# Fitting a minibinder to an IS630 family transposase

Target, a bacterial IS630 family transposase or one domain of it: MLVLFQDEARFGRMSDPARCWVPYPVRPVVELALVREFRYFYAAIGPQEGTLDWMVFDSMKTEEMSRFLIQVSKAHPDNHVVMILDGASSHRALALHVPENVSLLRLPPYSPELNPVEILWHELREKHCSNRVFETLAAVQAEVEVGMRAMARNSNAVARLSAWDWILYGIVMNAT

Starting binder, 75 residues: DDDDDDDEEKKKERLKAVIRLLIELYPRLAMIKEMAEELEENNGDGDAVEILRRAVKEAIAEFQEKFDEVDEEYQ

Computed backbone of the complex, before any changes:
């Protein structure tokens, strides 16, 4: 049995323009922004195991969420996954494919204080995006992917991100 | 000013209510796991997996209803 917290975040070429040094681009940055403005990272964190499952997409539709759930299901074939997610309307669609070993529990809308994945996004932005202007979305994606792979290899770091008192209380009291 | 204080207090109480439910979820899932393990031990493995999945789905539906009640109460 695995309990995972799930969230999405978008990353653009200028995620903090007030702090970015703006180099001379080969093309004007503004002209590249409108059509390929963001990459969408999906992540699920398991506090007890220090698990991090993630994917990146060009959009944030029901199909992308279904593909993410399938990957999580395949990554944990011997477990039932209870995935705790925000109550955003995009995850309530009837077309959503939920694998047999996955159950979704939707928090009330607008509850970011309850989702430890928000801390992951903050760390990625600080370490990989702050003070930078990227020439392409592919460059943004590659840099954020470096951070995600590093975090996924370090289960202790993932567990520490999600080591909130109430989460640990629930896990510890029931593991013994 | 008073309205702002009331809104802040409502957000805190909503957060506490959701946290209490999440804390209750963990022991509920642990009980389901133990039940499924006992069934597998006594009766074999095939039915235990399906019983586990059904019990988890039923528990999630119960907690989802409780979360929806919190959302309605603290809107």
């Amino acid at each position: 049995m695995l309990v995972l917290f799930q969230d999405e975040a978008r990353f653009g070429r200028m995620s903090d323009p007030a702090r970015c040094w703006v180099p001379y681009p080969v093309r004007p940055v503004v002209e590249l922004a409108l059509v390929r403005e963001f990459r969408y990272f999906y992540a699920a964190i398991g506090p007890q195991e220090g698990t991090l499952d993630w994917m990146v997409f060009d959009s944030m539709k029901t199909e992308e969420m279904s593909r993410f759930l399938i990957q999580v299901s395949k990554a944990h074939p011997d477990n039932h996954v209870v995935m705790i997610l925000d109550g955003a309307s995009s995850h309530r669609a009837l077309a959503l494919h939920v694998p047999e070993n996955v159950s979704l529990l939707r928090l009330p809308p607008y509850s970011p204080e309850l989702n430890p994945v928000e801390i992951l996004w903050h760390e990625l932005r600080e370490k990989h995006c702050s003070n930078r202007v990227f020439e392409t979305l592919a460059a943004v994606q590659a840099e954020v992917e470096v951070g995600m792979r590093a975090m996924a290899r370090n289960s202790n770091a993932v567990a520490r991100l999600s080591a909130w008192d109430w989460i640990l209380y629930g896990i510890v009291m029931n593991a013994t | 000013d008073d309205d702002d204080d009331d809104d802040e207090e409502k957000k805190k109480e909503r957060l506490k209510a959701v946290i209490r439910l999440l804390i209750e979820l963990y022991p509920r899932l642990a009980m389901i796991k133990e039940m499924a393990e006992e069934l597998e031990e006594n009766n074999g493995d095939g039915d235990a997996v399906e019983i586990l999945r059904r019990a988890v789905k039923e528990a999630i539906a119960e907690f989802q209803e409780k979360f929806d009640e919190v959302d309605e109460e603290y809107q």

The site combines a largely hydrophobic sheet (target Val3, Val82, Leu105), a loop carrying Pro108 and Pro109, and helical patches around Leu114 and Trp166. Two binder helices lie across it. All structures and binding changes here are computed by a model, and none is measured.

Each trial makes substitutions in the running best, initially the starting binder.

## The hydrophobic core and the proline loop

### Trial 1

Problem: Binder Leu22 rests on target Leu107 and Trp166, Pro27 grazes Asn174, and Phe67 covers Leu105, Leu107 and Pro108. Is L22Y+P27Q+F67V predicted to improve on the running best?

Solution: No, it is a large step backward, with no reliable placement on the target. Tyrosine may crowd the hydrophobic core, while valine probably covers too little of the loop.

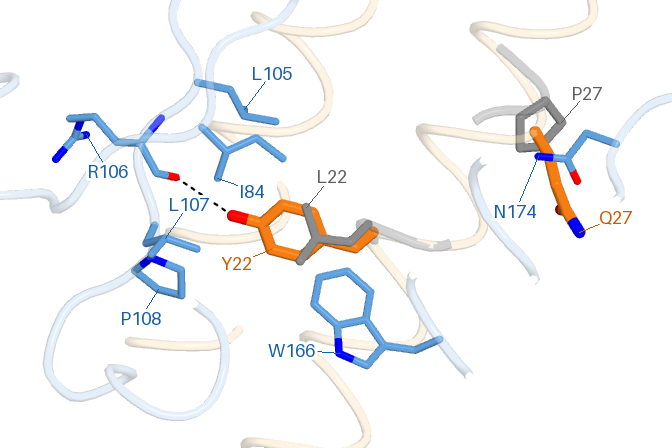
L22Y and P27Q near target Leu107, Trp166 and Asn174, with old side chains gray, new ones orange and target residues blue. Only one of the repeated predictions is pictured each time, with dashes for its possible hydrogen bonds; the description keeps to bonds found in a majority of the models.

### Trial 2

Problem: Binder Tyr26 lies against target Val3, Gly170 and Ile171, and Lys57 brushes Ser103. Gln64 hydrogen-bonds to the Arg106 backbone, beside Phe67 on Leu105. Should Y26S+K57R+Q64E+F67E bind more tightly or more loosely?

Solution: Far more loosely, the model predicts, and it finds no convincing pose. Likely costs are the loss of both aromatic rings and the new negative charges against a nonpolar surface.

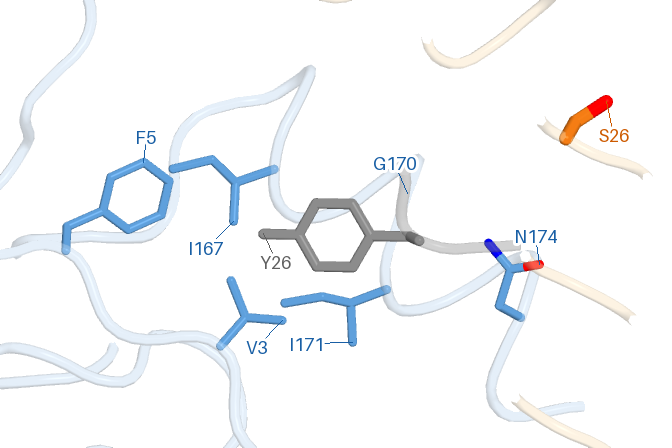
Y26S near target Val3, Gly170 and Ile171, with the variant laid onto the earlier design's pose.

### Trial 3

Problem: Binder Leu15 touches target Glu113 and Leu114, and Asp71 touches Pro108. Is L15I+D71E a good or bad idea for binding?

Solution: A good idea: predicted affinity rises, and this becomes the running best. Ile15 keeps the same partners, while the longer Glu71 meets Pro109. Binder Lys11 gains a salt bridge to target Glu113, and Arg14 loses its hydrogen bond to the Pro109 backbone. The new charge pair may explain the gain, but neither substitution is tested alone.

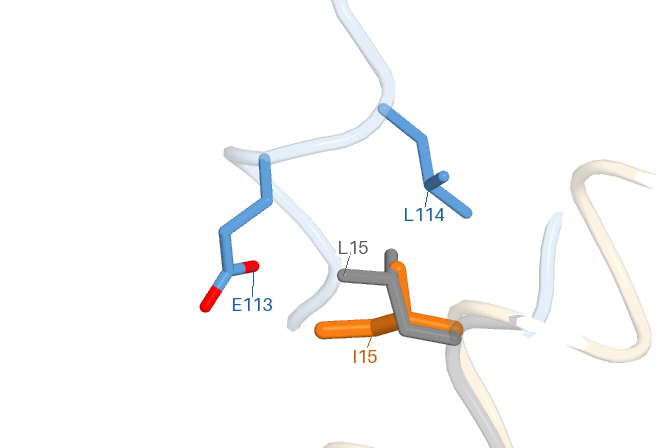
L15I beside target Glu113 and Leu114.

### Trial 4

Problem: Binder Ile15 sits on target Glu113 and Leu114, Arg53 forms a salt bridge with Glu100, and Gln64 and Phe67 cover the stretch from Leu105 to Pro108. How does binding shift, if at all, with I15K+R53K+Q64R+F67H?

Solution: Predicted binding falls steeply, and the pose becomes uncertain. Lysine and histidine plausibly make hydrophobic contacts too polar, and Arg64 may be repelled by target Arg106.

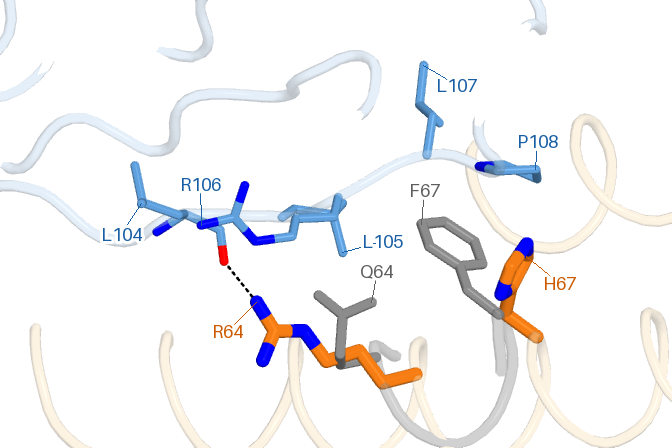
F67H and Q64R along target Leu105, Arg106, Leu107 and Pro108.

## The rim around Met1 and His80, and its neighbors

### Trial 5

Problem: Binder Lys11 pairs with target Glu113, Ile15 touches Glu113 and Leu114, Ile23 meets Trp166 and Tyr169, and Leu29 meets Met1 and Val82. Is K11P+I15K+I23F+L29W expected to be an improvement?

Solution: No, it is predicted to be much worse. Trp29 reaches further, to target Val3 and Ile171, and hydrogen-bonds to the latter's backbone. However, Pro11 cannot keep the salt bridge, Lys15 trades Glu113 for Trp166, Phe23 moves to Gly170, and binder Tyr26 leaves Val3 and Gly170. The bulkier rings may displace packing that already fits.

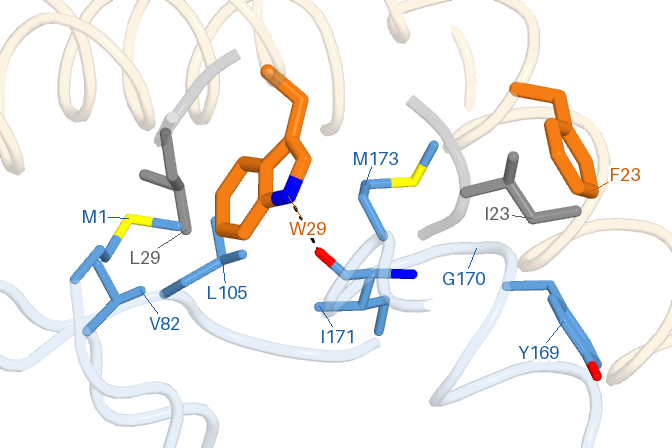
L29W and I23F near target Met1, Val82, Tyr169 and Ile171, with the old binder laid onto the new pose.

### Trial 6

Problem: Binder Arg53 leans on target His80 and pairs with Glu100, while Phe63 skims Leu105. Does R53N+F63Y tighten or loosen binding?

Solution: Neither; it is predicted to bind about as well, and is not kept. Asn53 hydrogen-bonds to target His80 and touches Asn101, while Tyr63 stays marginal. Binder Leu22 loses Leu107, but Lys57 reaches His80 and the Glu100 backbone, perhaps compensating for the lost salt bridge.

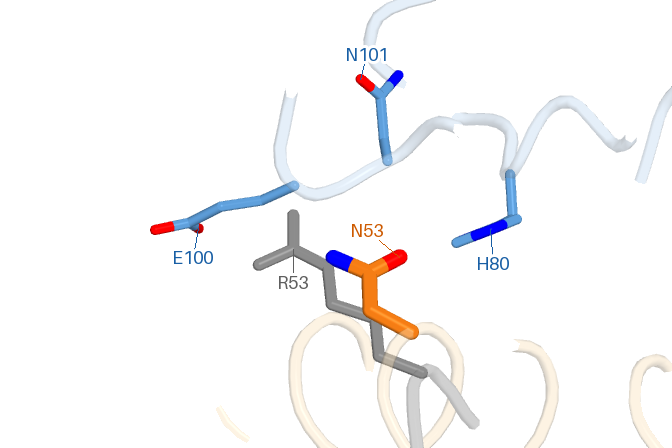
R53N beside target His80, Glu100 and Asn101.

### Trial 7

Problem: Binder Arg14 grazes the target loop at Pro109, Leu29 and Lys33 touch Met1, and Phe67 covers Leu105, Leu107 and Pro108. Is R14H+L29M+K33V+F67Y a good move?

Solution: A bad one: predicted binding drops sharply, with no trustworthy pose. Even an added hydroxyl may be unwelcome at position 67, although the other substitutions could be responsible.

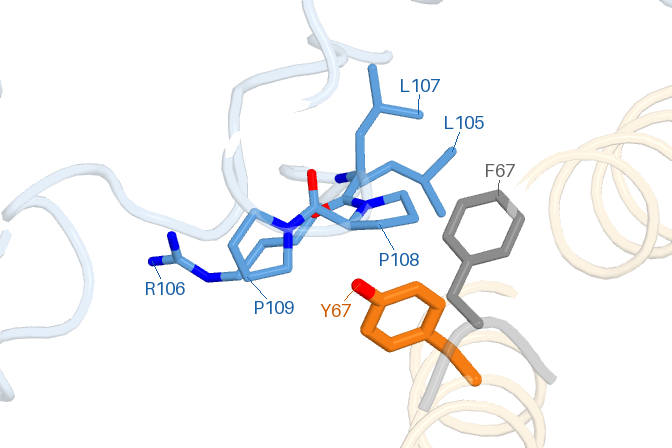
F67Y near target Leu105, Leu107 and Pro108.

### Trial 8

Problem: Binder Val18 sits against target Pro108 and Leu114, Lys33 against Met1, and Phe67 against Leu105, Leu107 and Pro108. Which way does V18L+K33E+F67N move binding?

Solution: Far downward in the prediction, which settles on no dependable complex. Asparagine likely cannot replace the ring's hydrophobic cover, and leucine may be too large at position 18.

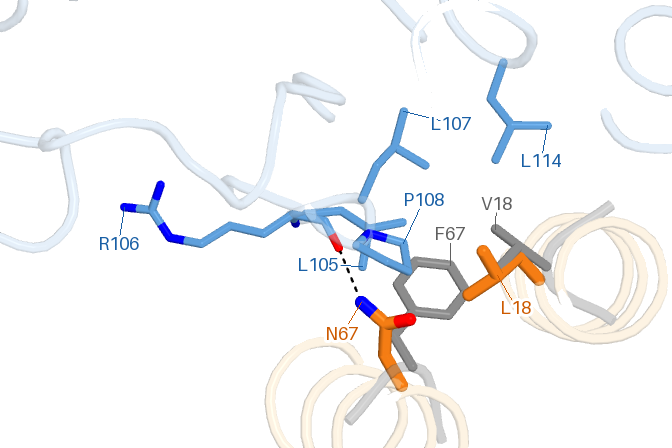
F67N and V18L near target Leu107, Pro108 and Leu114.

### Trial 9

Problem: Binder Arg14 and Lys57 lightly touch the target's proline loop and Ser103, respectively. Tyr26 lies on Val3, Gly170 and Ile171, and Phe67 on the Leu107 patch. Is R14K+Y26W+K57R+F67H predicted to beat the running best?

Solution: No, it falls far behind, without a credible pose. The lysine and arginine swaps preserve charge, so suspicion falls on the wider ring at 26 and the more polar one at 67.

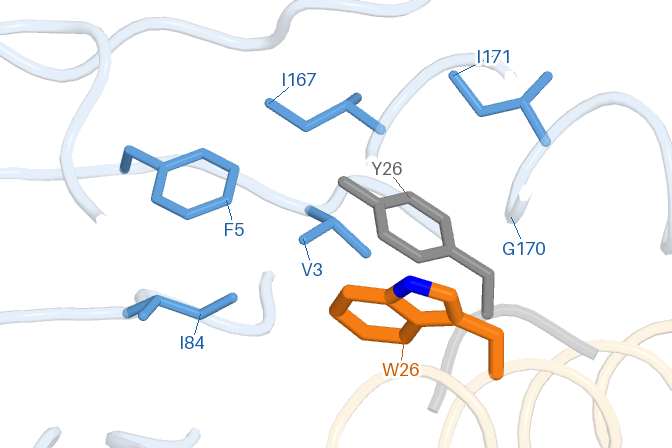
Y26W near target Val3, Gly170 and Ile171, with the variant laid onto the earlier design's pose.

### Trial 10

Problem: Binder Leu22 contacts target Leu107 and Trp166, and Leu29 contacts Met1 and Val82. Is the hold tighter or looser with L22N+L29M?

Solution: Much looser, by prediction, and the binder's position is unresolved. Methionine stays hydrophobic, so the likelier cause is Asn22, whose amide would have few hydrogen-bond partners in this core.

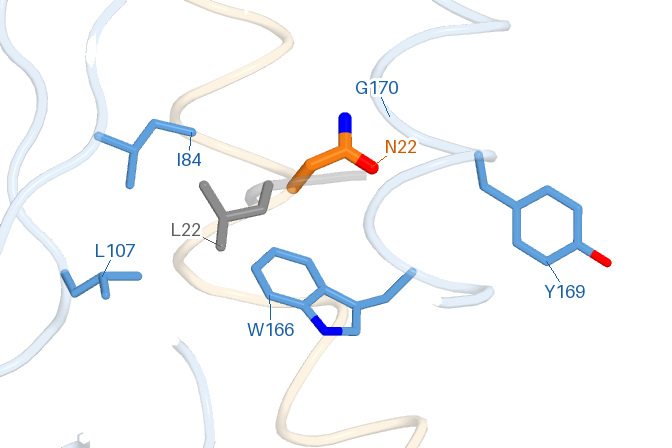
L22N near target Ile84, Leu107 and Trp166.

### Trial 11

Problem: Binder Lys33 touches target Met1, Ile60 rests on Val82 and Leu105, and Glu65 has no lasting target contact. Is K33E+I60V+E65V a good or bad idea?

Solution: Good; computed affinity rises, making this the running best. Glu33 adds a hydrogen bond to the target's Met1 backbone. Val60 keeps its predecessor's partners and adds Ser103, perhaps because a smaller side chain lets the helix settle closer. Val65 makes no steady contact. K33E also appears in trial 8, so it guarantees no gain.

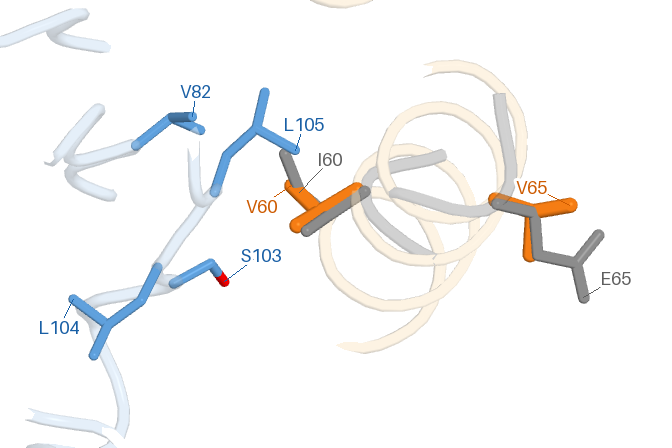
I60V and E65V, with target Val82, Ser103, Leu104 and Leu105.

## The flanks at Glu113, Asn174 and His80

### Trial 12

Problem: Binder Lys11 pairs with target Glu113, Arg14 skims the proline loop, Val18 touches Pro108 and Leu114, and Pro27 grazes Gly170 and Asn174. How does binding respond to K11H+R14M+V18S+P27E?

Solution: Predicted binding shifts upward, and the variant becomes the running best. His11 hydrogen-bonds to target Glu113, Met14 lies on Pro108, Ser18 retains only Leu114, and Glu27 meets Asn174. Binder Ile15 gains Ser111 and Phe67 regains Pro108, while Ile23 loses Trp166 and Phe63 eases off Leu105. Methionine may suit the proline ring, and removing Pro27 may steady the helix, but the effects cannot be separated.

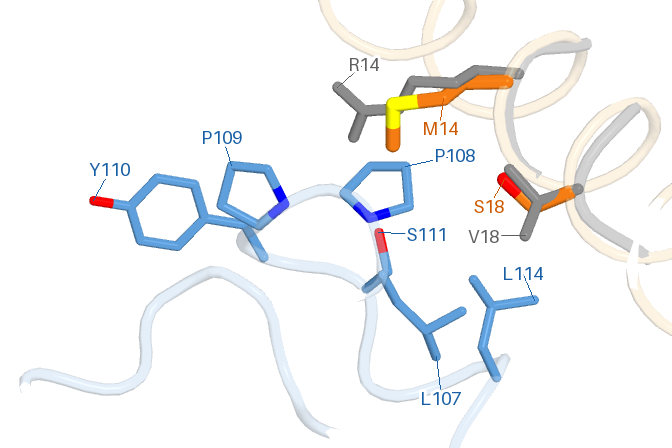
R14M and V18S near target Pro108, Pro109 and Leu114.

### Trial 13

Problem: Binder Ala36 and Glu50 have no persistent target contacts. Is A36K+E50R predicted to be an improvement?

Solution: No, it is roughly equal, and the running best stands. Neither new side chain engages the target, which probably explains the indifference to added positive charge. Binder Ile32 picks up target Met1 without evident benefit.

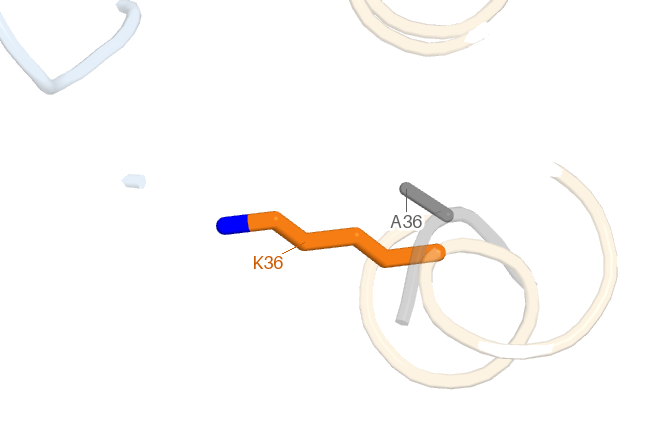
A36K, with no target residue close enough to be drawn.

### Trial 14

Problem: Binder His11 hydrogen-bonds to target Glu113, Tyr26 covers Val3, Gly170 and Ile171, Leu29 touches Met1 and Val82, and Phe63 brushes Leu105. Should H11L+Y26L+L29F+F63V bind more tightly or more loosely?

Solution: Far more loosely, in the model. Leu26 keeps the same partners, Phe29 adds target Val3, and Val63 settles on Leu105. Yet Leu11 loses Glu113, and binder Ile15 and Ser18 both leave Leu114. That end of the first helix seems to loosen, which gains elsewhere do not offset.

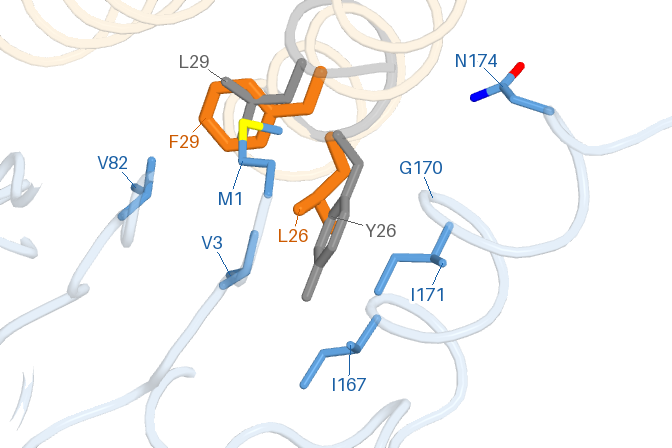
Y26L and L29F near target Met1, Val3, Val82 and Ile171.

### Trial 15

Problem: Binder His11 bonds to target Glu113, Leu22 now touches Ile84, Leu107 and Trp166, Ala30 meets Asn174, and Phe63 grazes Leu105. Is H11F+L22F+A30N+F63I a good idea?

Solution: No; predicted binding drops. Phe22 trades target Leu107 for Phe5 and Ile167, Asn30 hydrogen-bonds to the Asn174 backbone, and Ile63 contacts Leu105. Phe11 cannot keep the hydrogen bond to Glu113, binder Ile15 loses Ser111 and Glu113, and Ile19 loses Leu114. Again the likely cost is a weaker grip around Glu113, perhaps worsened by bulk at 22.

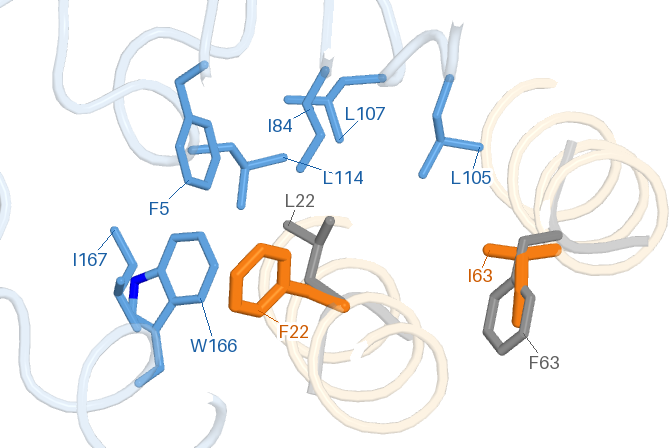
L22F and F63I near target Phe5, Ile84, Leu105 and Trp166.

### Trial 16

Problem: Binder Leu52 skims target Met1 and His80, and Val56 rests on both. Does binding shift with L52W+V56I?

Solution: Predicted binding holds about steady, so the variant is not kept. Trp52 spreads over target Met1, Asn79 and His80, Ile56 keeps the same partners, and binder Lys57 reaches His80 and Glu100. The Glu33 hydrogen bond and Arg53 salt bridge disappear, so gains and losses may cancel.

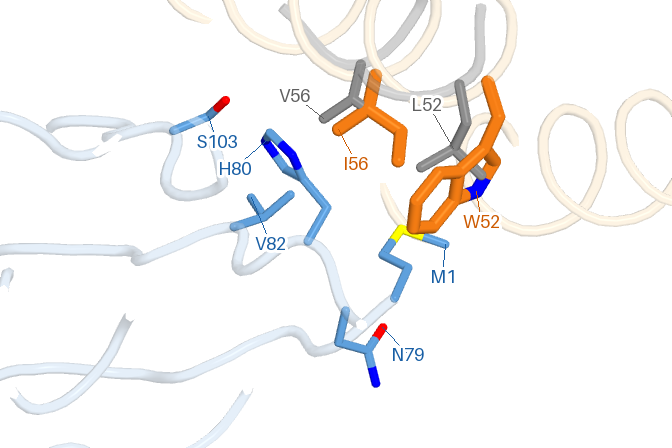
V56I and L52W near target Met1, Asn79 and His80.

## The whole interface

The best design comes from trial 12 and also carries the substitutions of trials 3 and 11. Its modelled interface is confident, and its predicted binding is far better than the start's.

Final binder: DDDDDDDEEKHKEMIKASIRLLIELYERLAMIEEMAEELEENNGDGDAVEILRRAVKEAVAEFQVKFDEVEEEYQ

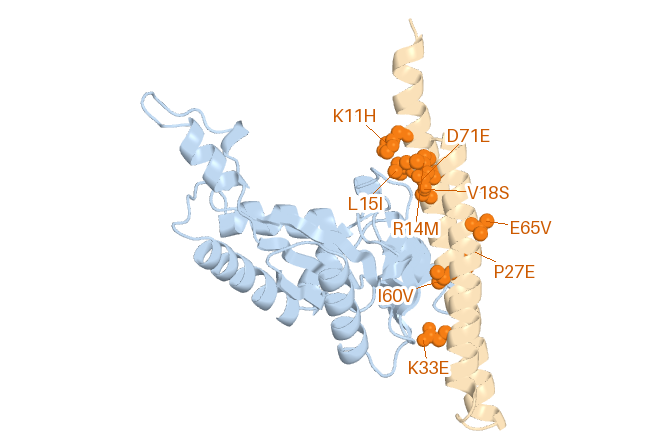
The final complex, with the target pale blue, the binder pale orange and side chains that differ from the start as orange spheres.

## What this target wants

The predictions favor a hydrophobic core: binder Ile15 and Ile19 on target Leu114, Leu22 against Leu107 and Trp166, Tyr26 over Gly170 and Ile171, Leu29 and Val60 on Val82, and Phe67 across Leu105, Leu107 and Pro108. Every variant replacing binder Leu22, Tyr26, Leu29 or Phe67 fares worse, though always with accompanying substitutions.

Around that core, they favor a polar partner for target Glu113 at binder position 11, a small residue at 18, and methionine at 14 against Pro108. Binder Glu33 and Gln64 supply backbone hydrogen bonds to target Met1 and Arg106. The salt bridge from binder Arg53 to target Glu100 appears replaceable.

The predictions argue against charge or extra bulk in the core, and against giving up the polar contact with target Glu113 for more packing elsewhere.